# A minibinder on the surface of an Amylolactobacillus acetyltransferase

The surface covered by the binder had two parts. One was a patch of aromatic and aliphatic side chains near the acetyltransferase's C-terminus, and the other was a more polar, acidic stretch beside it.

Target sequence: MKLETKRTYLRKFVESDVTQIFKWGQNPVYKRTAGFSNIKDKYQAKQAIAQYMARPLSFAVVLKETDEVIGVVELSNRGEEQESGLLATKELGLMLDQAYWGQHIMSEVLPLIIDFARDELHLTELWAGVYPDNKASKNLLLKFHFEYKYQVDYSVMYQFADYQEDYYRLKLN

Starting binder: MREEILRELAELLEKYERGEATLEEVYAFARQIKKETDDEDLYLIAMPMVRKFLEYLKGKQVAR

Structure prediction before any mutation:
Amino acid sequence: MKLETKRTYLRKFVESDVTQIFKWGQNPVYKRTAGFSNIKDKYQAKQAIAQYMARPLSFAVVLKETDEVIGVVELSNRGEEQESGLLATKELGLMLDQAYWGQHIMSEVLPLIIDFARDELHLTELWAGVYPDNKASKNLLLKFHFEYKYQVDYSVMYQFADYQEDYYRLKLN
Amino acid sequence: MREEILRELAELLEKYERGEATLEEVYAFARQIKKETDDEDLYLIAMPMVRKFLEYLKGKQVAR
């Protein structure tokens, strides 16, 4: 599968991407803004890259000029069974390396993903959960006509203290 | 009532973690929410909670 913008292309993760995954896991900004897991050591990084490689709709965002992996785009299941009524919908996850913020890269990538979701995956909705204080991500979603729906307060489960996400939806019909 | 139902779900997920409930029981509870409540958002909140908890169980040693 080839998904390309002027400056980037998307591809499946490969094992050598572990170096970049580890780097992002060491910097708390990515957990704070995108929920990217803290990664304490190379063993955890190896486990993380294996998971990224195994997920079918998990993509590295690669800068064409340098072949550097600069971000992550994922489309995740929202339900696992037909009775959920959620199989024609996906949750969008985005993360961009901080060095590349403010350059409109995700503004180039997001419409590509929207078209892919509609035209290739035949999805009816995309959803995204955003930390309440992540204005940049909220502005990006609103720019591409996502609509705020509700907040999920995960802290009802004690394992997730102080963890809320604001949910946005884009209809793809 | 919304908070009460979500608390029950959280308790059920904890039972699943301990081996005292099955994954089918978790999904059955979610389906019950969908069928029995006129609060459409409650079901759409419950499903991310289940998914987030299952992801937590997969990555207990690697925070994700």
């Amino acid at each position: 599968m080839k998904l390309e913008t002027k400056r980037t292309y998307l591809r499946k993760f490969v094992e050598s991407d572990v170096t970049q995954i580890f780097k992002w896991g060491q910097n708390p900004v990515y957990k704070r803004t995108a929920g990217f897991s803290n990664i304490k050591d190379k063993y955890q990084a190896k486990q993380a890259i294996a998971q990224y490689m195994a997920r079918p709709l998990s993509f590295a965002v690669v800068l064409k000029e340098t072949d550097e992996v600069i971000g992550v785009v994922e489309l995740s299941n929202r339900g696992e069974e037909q009775e959920s009524g959620l199989l024609a919908t996906k949750e969008l996850g985005l993360m961009l390396d901080q060095a590349y913020w403010g350059q409109h890269i995700m503004s180039e990538v997001l419409p590509l993903i929207i078209d892919f979701a509609r035209d290739e995956l035949h999805l009816t909705e995309l959803w995204a959960g955003v930390y309440p204080d992540n204005k940049a991500s909220k502005n990006l979603l609103l720019k591409f006509h996502f609509e705020y729906k509700y907040q999920v307060d995960y802290s009802v489960m004690y394992q997730f203290a102080d963890y809320q996400e604001d949910y946005y939806r884009l209809k793809l019909n | 009532m919304r908070e009460e139902i979500l608390r029950e779900l959280a308790e059920l997920l904890e039972k699943y973690e301990r081996g005292e409930a099955t994954l089918e029981e978790v999904y059955a509870f979610a389906r019950q929410i969908k069928k029995e409540t006129d609060d459409e958002d409650l079901y759409l909140i419950a499903m991310p909670m289940v998914r987030k908890f299952l992801e937590y169980l997969k990555g207990k040693q690697v925070a994700r």

Helix 3 of the binder lay across the target's Trp127, Tyr150, Val152, Tyr154, Met157 and Phe160. Helix 2 faced the target's Glu80 to Ser84, helix 1 reached Met157 and Tyr158, and a short tail ended the chain. Residue numbers above 64 always refer to the target, and lower ones refer to the binder unless stated otherwise.

Binding was never measured, and all structures and outcomes here came from computational prediction. Each mutant was built from the working design, the best found up to that point, and compared with it.

## Helix 3 and the ends of the binder

The first mutant combined L13K, V62S and R64W. Leu13 had grazed Met157, Val62 had rested on the target's Gln47, and Arg64 had no steady partner. Against the working design, it was predicted to lose heavily on binding. No reliable complex emerged. Lysine may have disturbed the binder's own helix packing, but the three substitutions could not be separated.

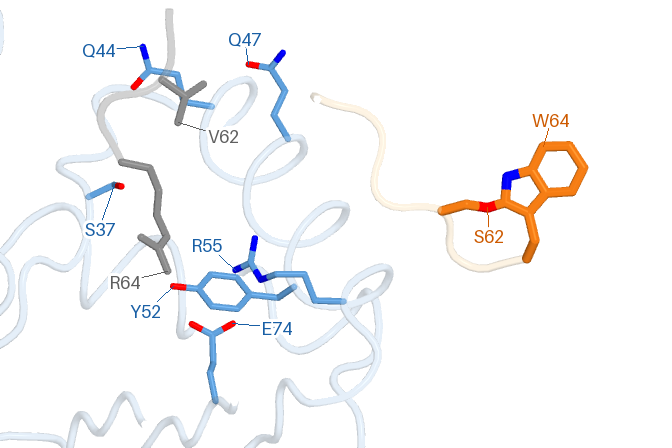
R64W and V62S near the target's Gln44, Gln47 and Tyr52, with the mutant laid onto the earlier pose (old side chains gray, new ones orange, target residues blue). In every panel, a dashed line is a polar contact in that particular model; the discussion ignores those that don't recur across predictions.

L44F, I45F and M49Y put three aromatic rings on helix 3. Leu44 had packed on Trp127 and Tyr150, Ile45 on Tyr150 and Val152, and Met49 on Tyr154, Val156 and Met157. The mutant was modelled as a much weaker binder, with no dependable placement. Together, the rings were probably too bulky for this face.

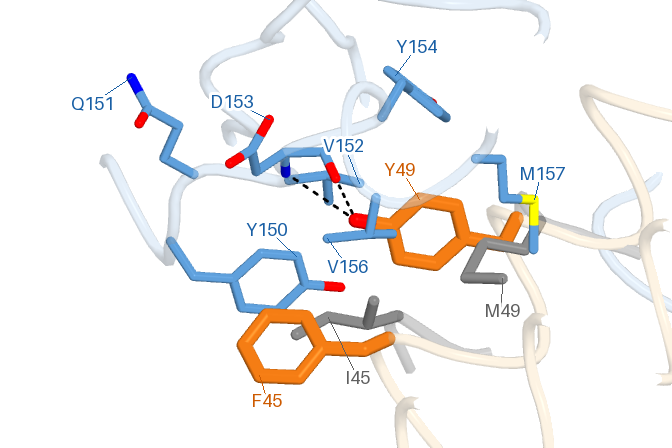
M49Y and I45F beside the target's Tyr150, Val152, Tyr154 and Met157.

F53Y added a hydroxyl to a ring that lay against Met157 and Gln159. With it in the sequence, computed affinity was essentially unchanged. Tyrosine kept both contacts and hydrogen-bonded to Gln159. An exposed hydrogen bond often gains little, because it replaces bonds to water.

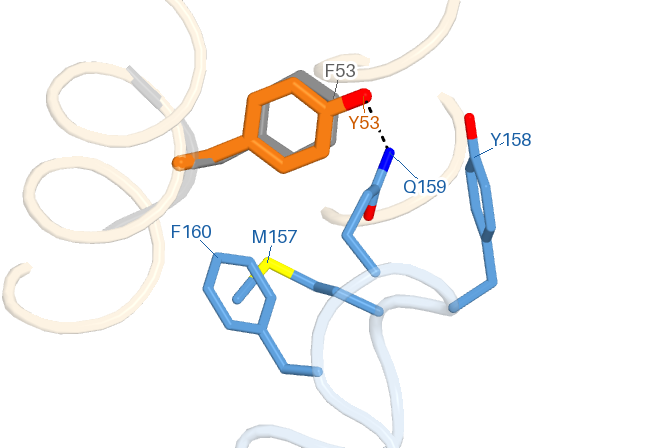
F53Y with the target's Met157 to Phe160.

R7Q removed a charge from helix 1, where arginine had brushed Val156. Predicted affinity roughly equalled that of the working design. Glutamine touched Val156 just as lightly, suggesting a peripheral position.

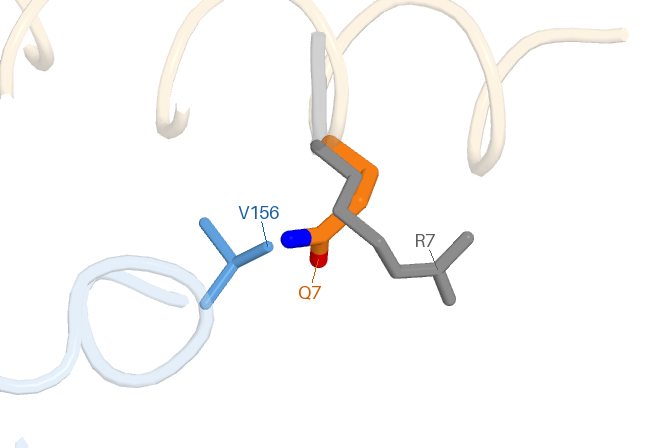
R7Q near the target's Val156.

M49R, F53L and V62H came together. Met49 and Phe53 had flanked Met157, while Val62 had met the target's Gln47. The set strongly disfavored binding in the prediction, and the binder found no convincing position. A charge in the nonpolar patch and the loss of a ring were both plausible causes.

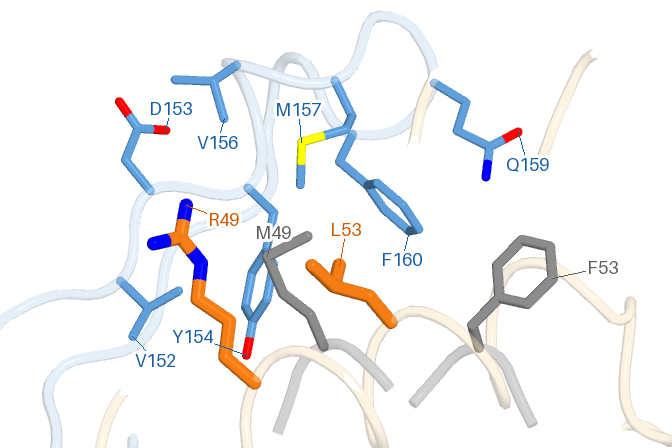
M49R and F53L around the target's Tyr154, Val156, Met157 and Gln159.

The next mutant carried E17D, M49L and R64A. Glu17 had skimmed Gln159, Met49 had sat on the nonpolar patch, and Arg64 had been free. These substitutions were expected to leave affinity intact. Leu49 kept methionine's partners and added Val152, although Asp17 lost touch with the target and the Lys52 salt bridge to Glu165 disappeared. Leucine apparently supplied suitable size and hydrophobicity.

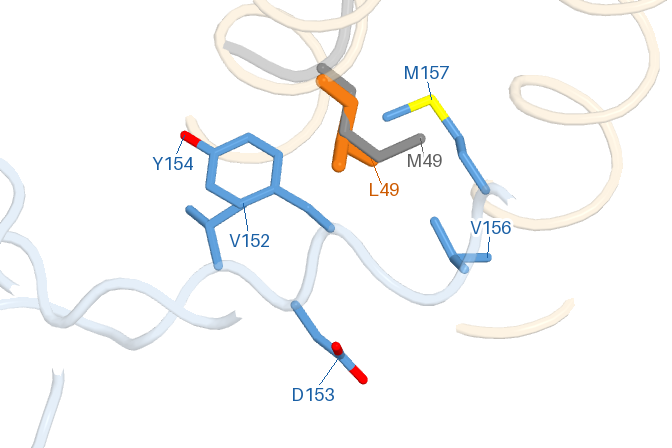
M49L against the target's Val152, Tyr154, Val156 and Met157.

E14R, K34P and F53K altered all three helices. Glu14 had packed on Tyr158, Lys34 had hydrogen-bonded to the backbone of Glu83 and Ser84, and Phe53 had covered Met157. This mutant likely lost on binding by a wide margin, according to a prediction that gave no trustworthy pose. Proline can break a helix and lysine is a poor substitute for a ring, but neither was tested alone.

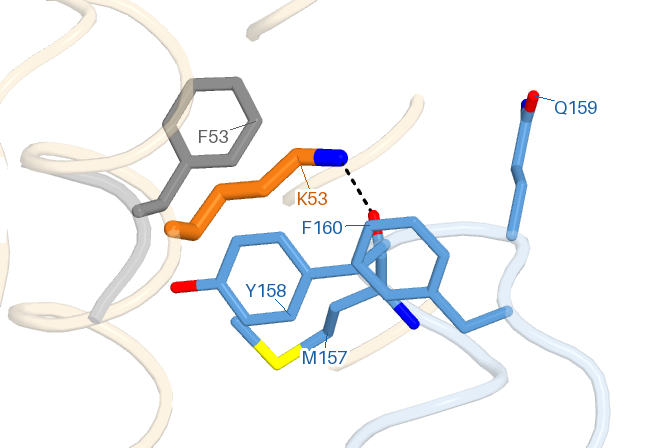
F53K beside the target's Met157 to Phe160.

## The tail and the Phe160 end of the patch

A63D placed an acid at a tail position with no lasting contact. The mutant was predicted to bind neither more strongly nor more weakly. Asp63 hydrogen-bonded to the target's Gln44, a bond probably worth little on a mobile tail.

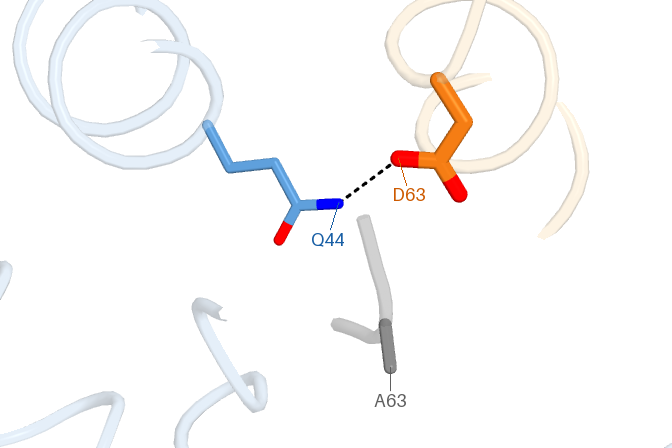
A63D near the target's Gln44, with the old binder laid onto the new pose.

V62I enlarged the side chain that had leaned on the target's Gln47. Modelled affinity stayed about the same. Isoleucine only grazed the target's Gln44, Gln47 and Gln51, polar residues that seemed to offer it no pocket.

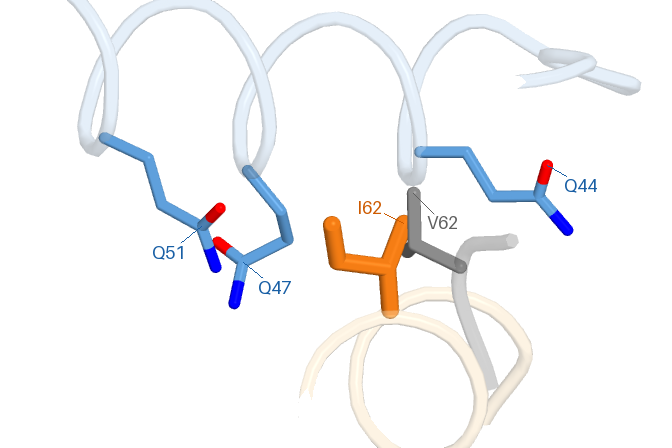
V62I among the target's Gln44, Gln47 and Gln51.

K52M replaced a lysine that had packed on Tyr154, Phe160 and Tyr163, hydrogen-bonded to Tyr163 and formed a salt bridge with Glu165. Computed affinity matched that of the working design. Methionine retained only the packing on Tyr154 and Phe160, so the long nonpolar chain probably mattered more than the charged tip.

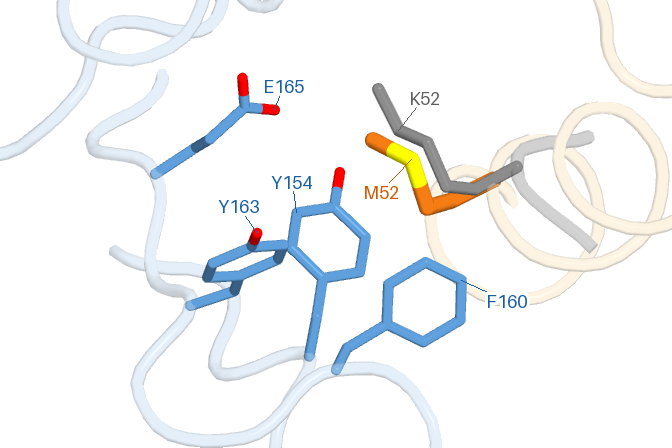
K52M with the target's Tyr154, Phe160, Tyr163 and Glu165.

Q32R and Q61G, at positions without steady partners, accompanied F53Y at the ring on Met157 and Gln159. The combination was binding-neutral in the prediction. Arg32 and Gly61 stayed clear of the target, while Tyr53 bonded to Gln159 again and also reached Phe160, to no evident advantage.

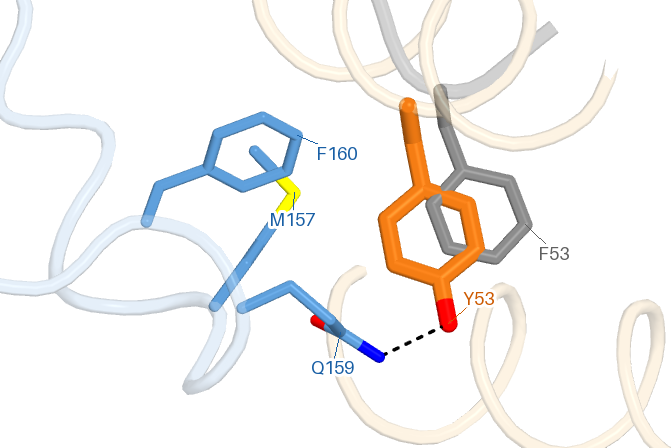
F53Y against the target's Met157, Gln159 and Phe160.

A63S gave the unengaged tail alanine a hydroxyl. It was expected to leave affinity much as it was. Serine brushed the target's Gly35 and Tyr163. These were different partners from those of aspartate, which suggested that the tail had no fixed resting place.

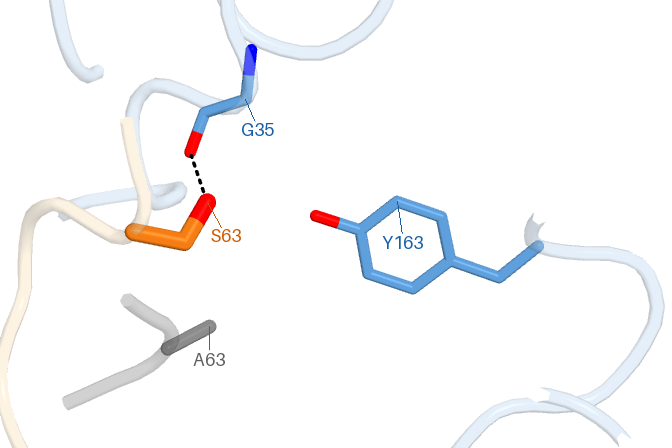
A63S near the target's Gly35 and Tyr163, with the old binder laid onto the new pose.

## The polar stretch and the adjoining patch

R51K kept the positive charge of an arginine that had packed against Asn77. Against the working design, it was predicted to win on binding. Lys51 formed a salt bridge with Glu91 and hydrogen-bonded to Ser76 and the backbone of Asn77. Its compact ammonium group probably fitted among these partners where the broad guanidinium had not. This mutant became the working design.

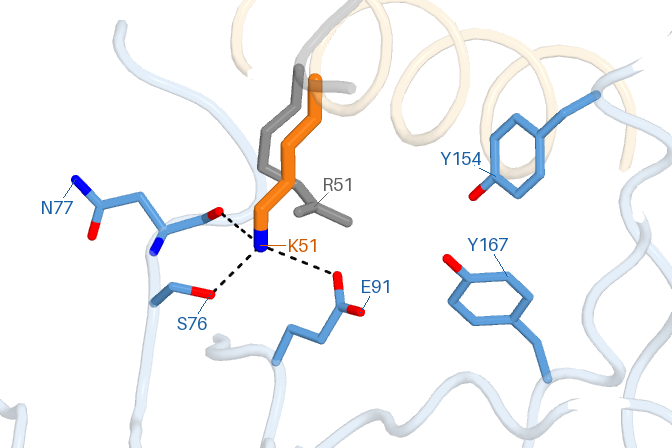
R51K with the target's Ser76, Asn77 and Glu91.

A10V enlarged a helix 1 residue that sat against Met157. The mutant was modelled as an equally strong binder. Valine kept that contact. Elsewhere, Gln61 picked up the target's Ser37 and Ala48, while Asp41 left Tyr150 and Met49 left Val156, so gains and losses may have cancelled.

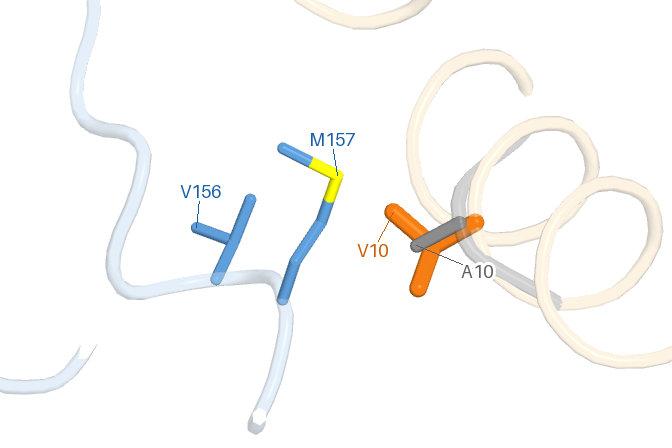
A10V beside the target's Val156 and Met157.

Y27R, D41V and L44I followed. Tyr27 had lain on Glu80 and Glu81, Asp41 on Tyr150, and Leu44 on Trp127 and Tyr150. With all three substitutions present, predicted affinity was far lower, and no credible complex formed. Valine and isoleucine branch close to the backbone and may have distorted the start of helix 3, though the loss of Tyr27 could also have contributed.

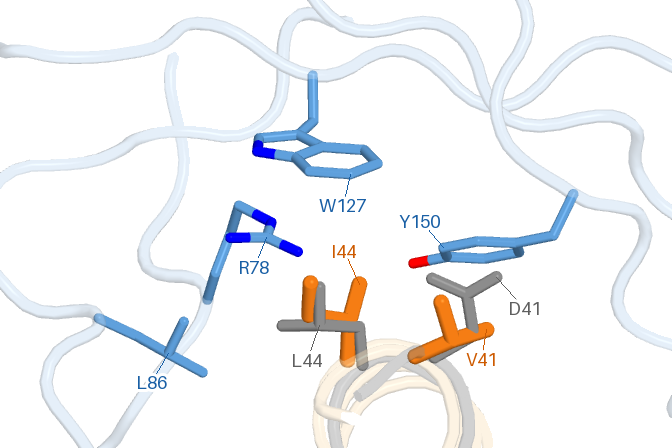
L44I and D41V near the target's Leu86, Trp127 and Tyr150.

E3R, L23K and P48A were introduced together. Glu3 and Leu23 had made no steady target contact, and Pro48 had packed on Val152 and Tyr154. The mutant's computed affinity far exceeded that of the working design. Lys23 formed a salt bridge with Glu80, and Tyr27 gained a hydrogen bond to the same glutamate, while Lys34 lost its bonds to the target backbone. Arg3 remained free, and Ala48 only lightly touched Val152, Tyr154 and Tyr167.

The added positive charge probably suited the acidic stretch, and alanine may have relaxed helix 3 by restoring the backbone NH that proline lacks. No substitution could be credited alone, and all three were carried into the new working design.

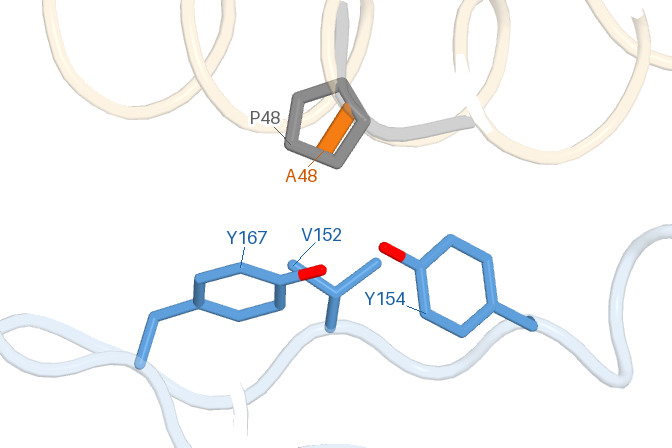
P48A beside the target's Val152, Tyr154 and Tyr167.

## The rim around Val156 and the tail

R7E reversed the charge of the arginine that skimmed Val156. It was predicted to be binding-neutral. Glutamate packed on Val156, while Glu17 lost a hydrogen bond to Gln159. As with glutamine earlier, charge here seemed unimportant.

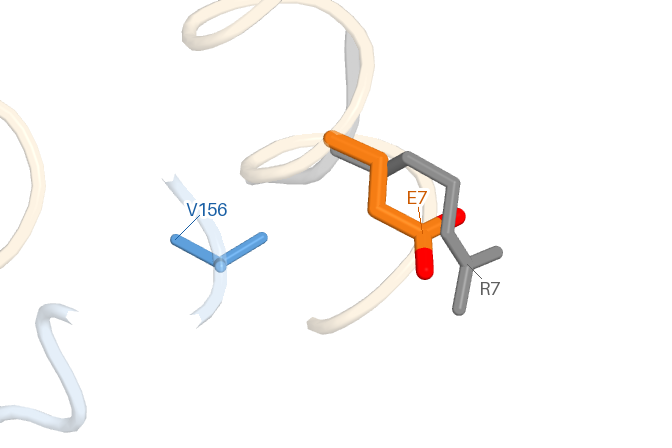
R7E near the target's Val156.

A63I put a larger hydrophobic residue at the unattached tail position. Affinity was expected to remain about the same. Ile63 nevertheless packed on the target's Phe36, Val72, Glu74 and Gly93 to Met95, and Arg64 made a backbone hydrogen bond with Leu94. The contacts did not explain why so much packing brought no gain.

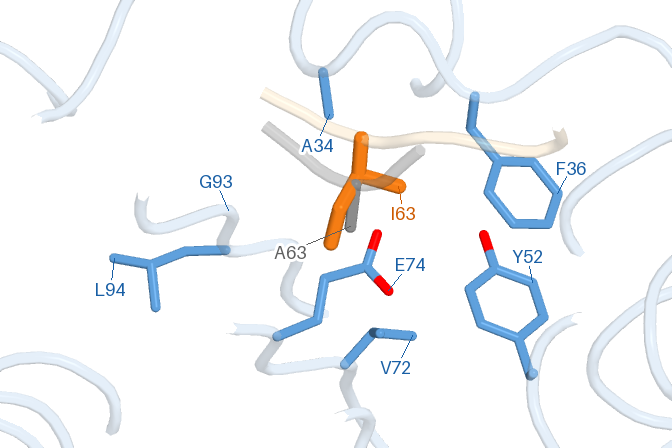
A63I among the target's Phe36, Val72, Glu74 and Leu94.

M49L, F53Y and Q61G revisited the two residues flanking Met157 and a free tail glutamine. The prediction made this a likely tie with the working design. Leu49 and Tyr53 preserved the old packing, and Tyr53 bonded to Gln159 as Glu17 let go of it. These conservative substitutions appeared to exchange equivalent interactions.

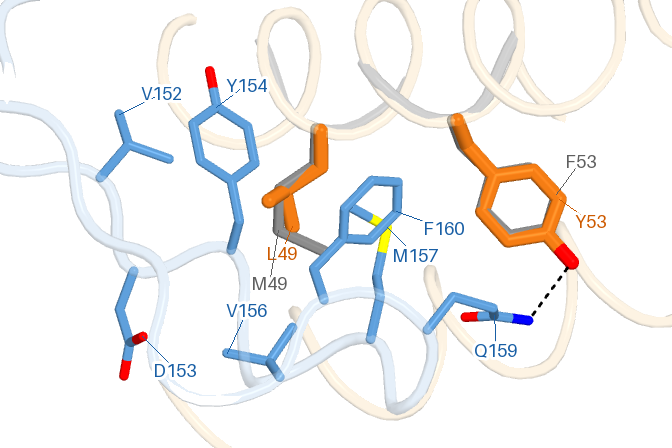
M49L and F53Y with the target's Tyr154, Val156, Met157 and Gln159.

## What the target asked of a binder

The best design carried E3R, L23K, P48A and R51K. It was predicted to bind far better than the starting binder, with a confidently modelled interface.

Final binder: MRREILRELAELLEKYERGEATKEEVYAFARQIKKETDDEDLYLIAMAMVKKFLEYLKGKQVAR

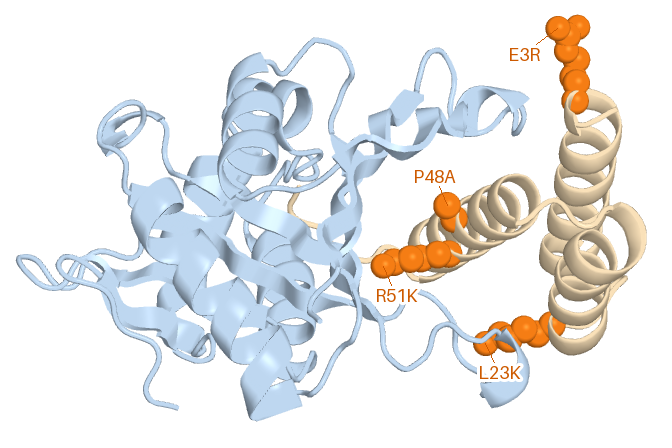
The final complex, with the target pale blue, the binder pale orange and the side chains that differ from the start as orange spheres.

The predictions favored a hydrophobic face on helix 3, with Leu44 and Ile45 around Tyr150, methionine or leucine at 49, phenylalanine or tyrosine at 53, and Tyr56 on Gln159 and Phe160. Position 52 accepted the long chain of either lysine or methionine.

On the polar side, the clearest preference was for lysine at 51, facing Ser76, Asn77 and Glu91. Lys23, Tyr27 and Arg31 complemented Glu80 and Glu81. Lys23 and the helix-friendly Ala48 were favored as part of a set that also included Arg3.

The predictions argued against crowding positions 44, 45 and 49 with rings, charging 49 or 53, adding branched residues at 41 and 44, and placing proline in helix 2, although each warning came from a combined mutant. Single substitutions at 7, 10, 62 and 63 made little predicted difference, even when they added contacts.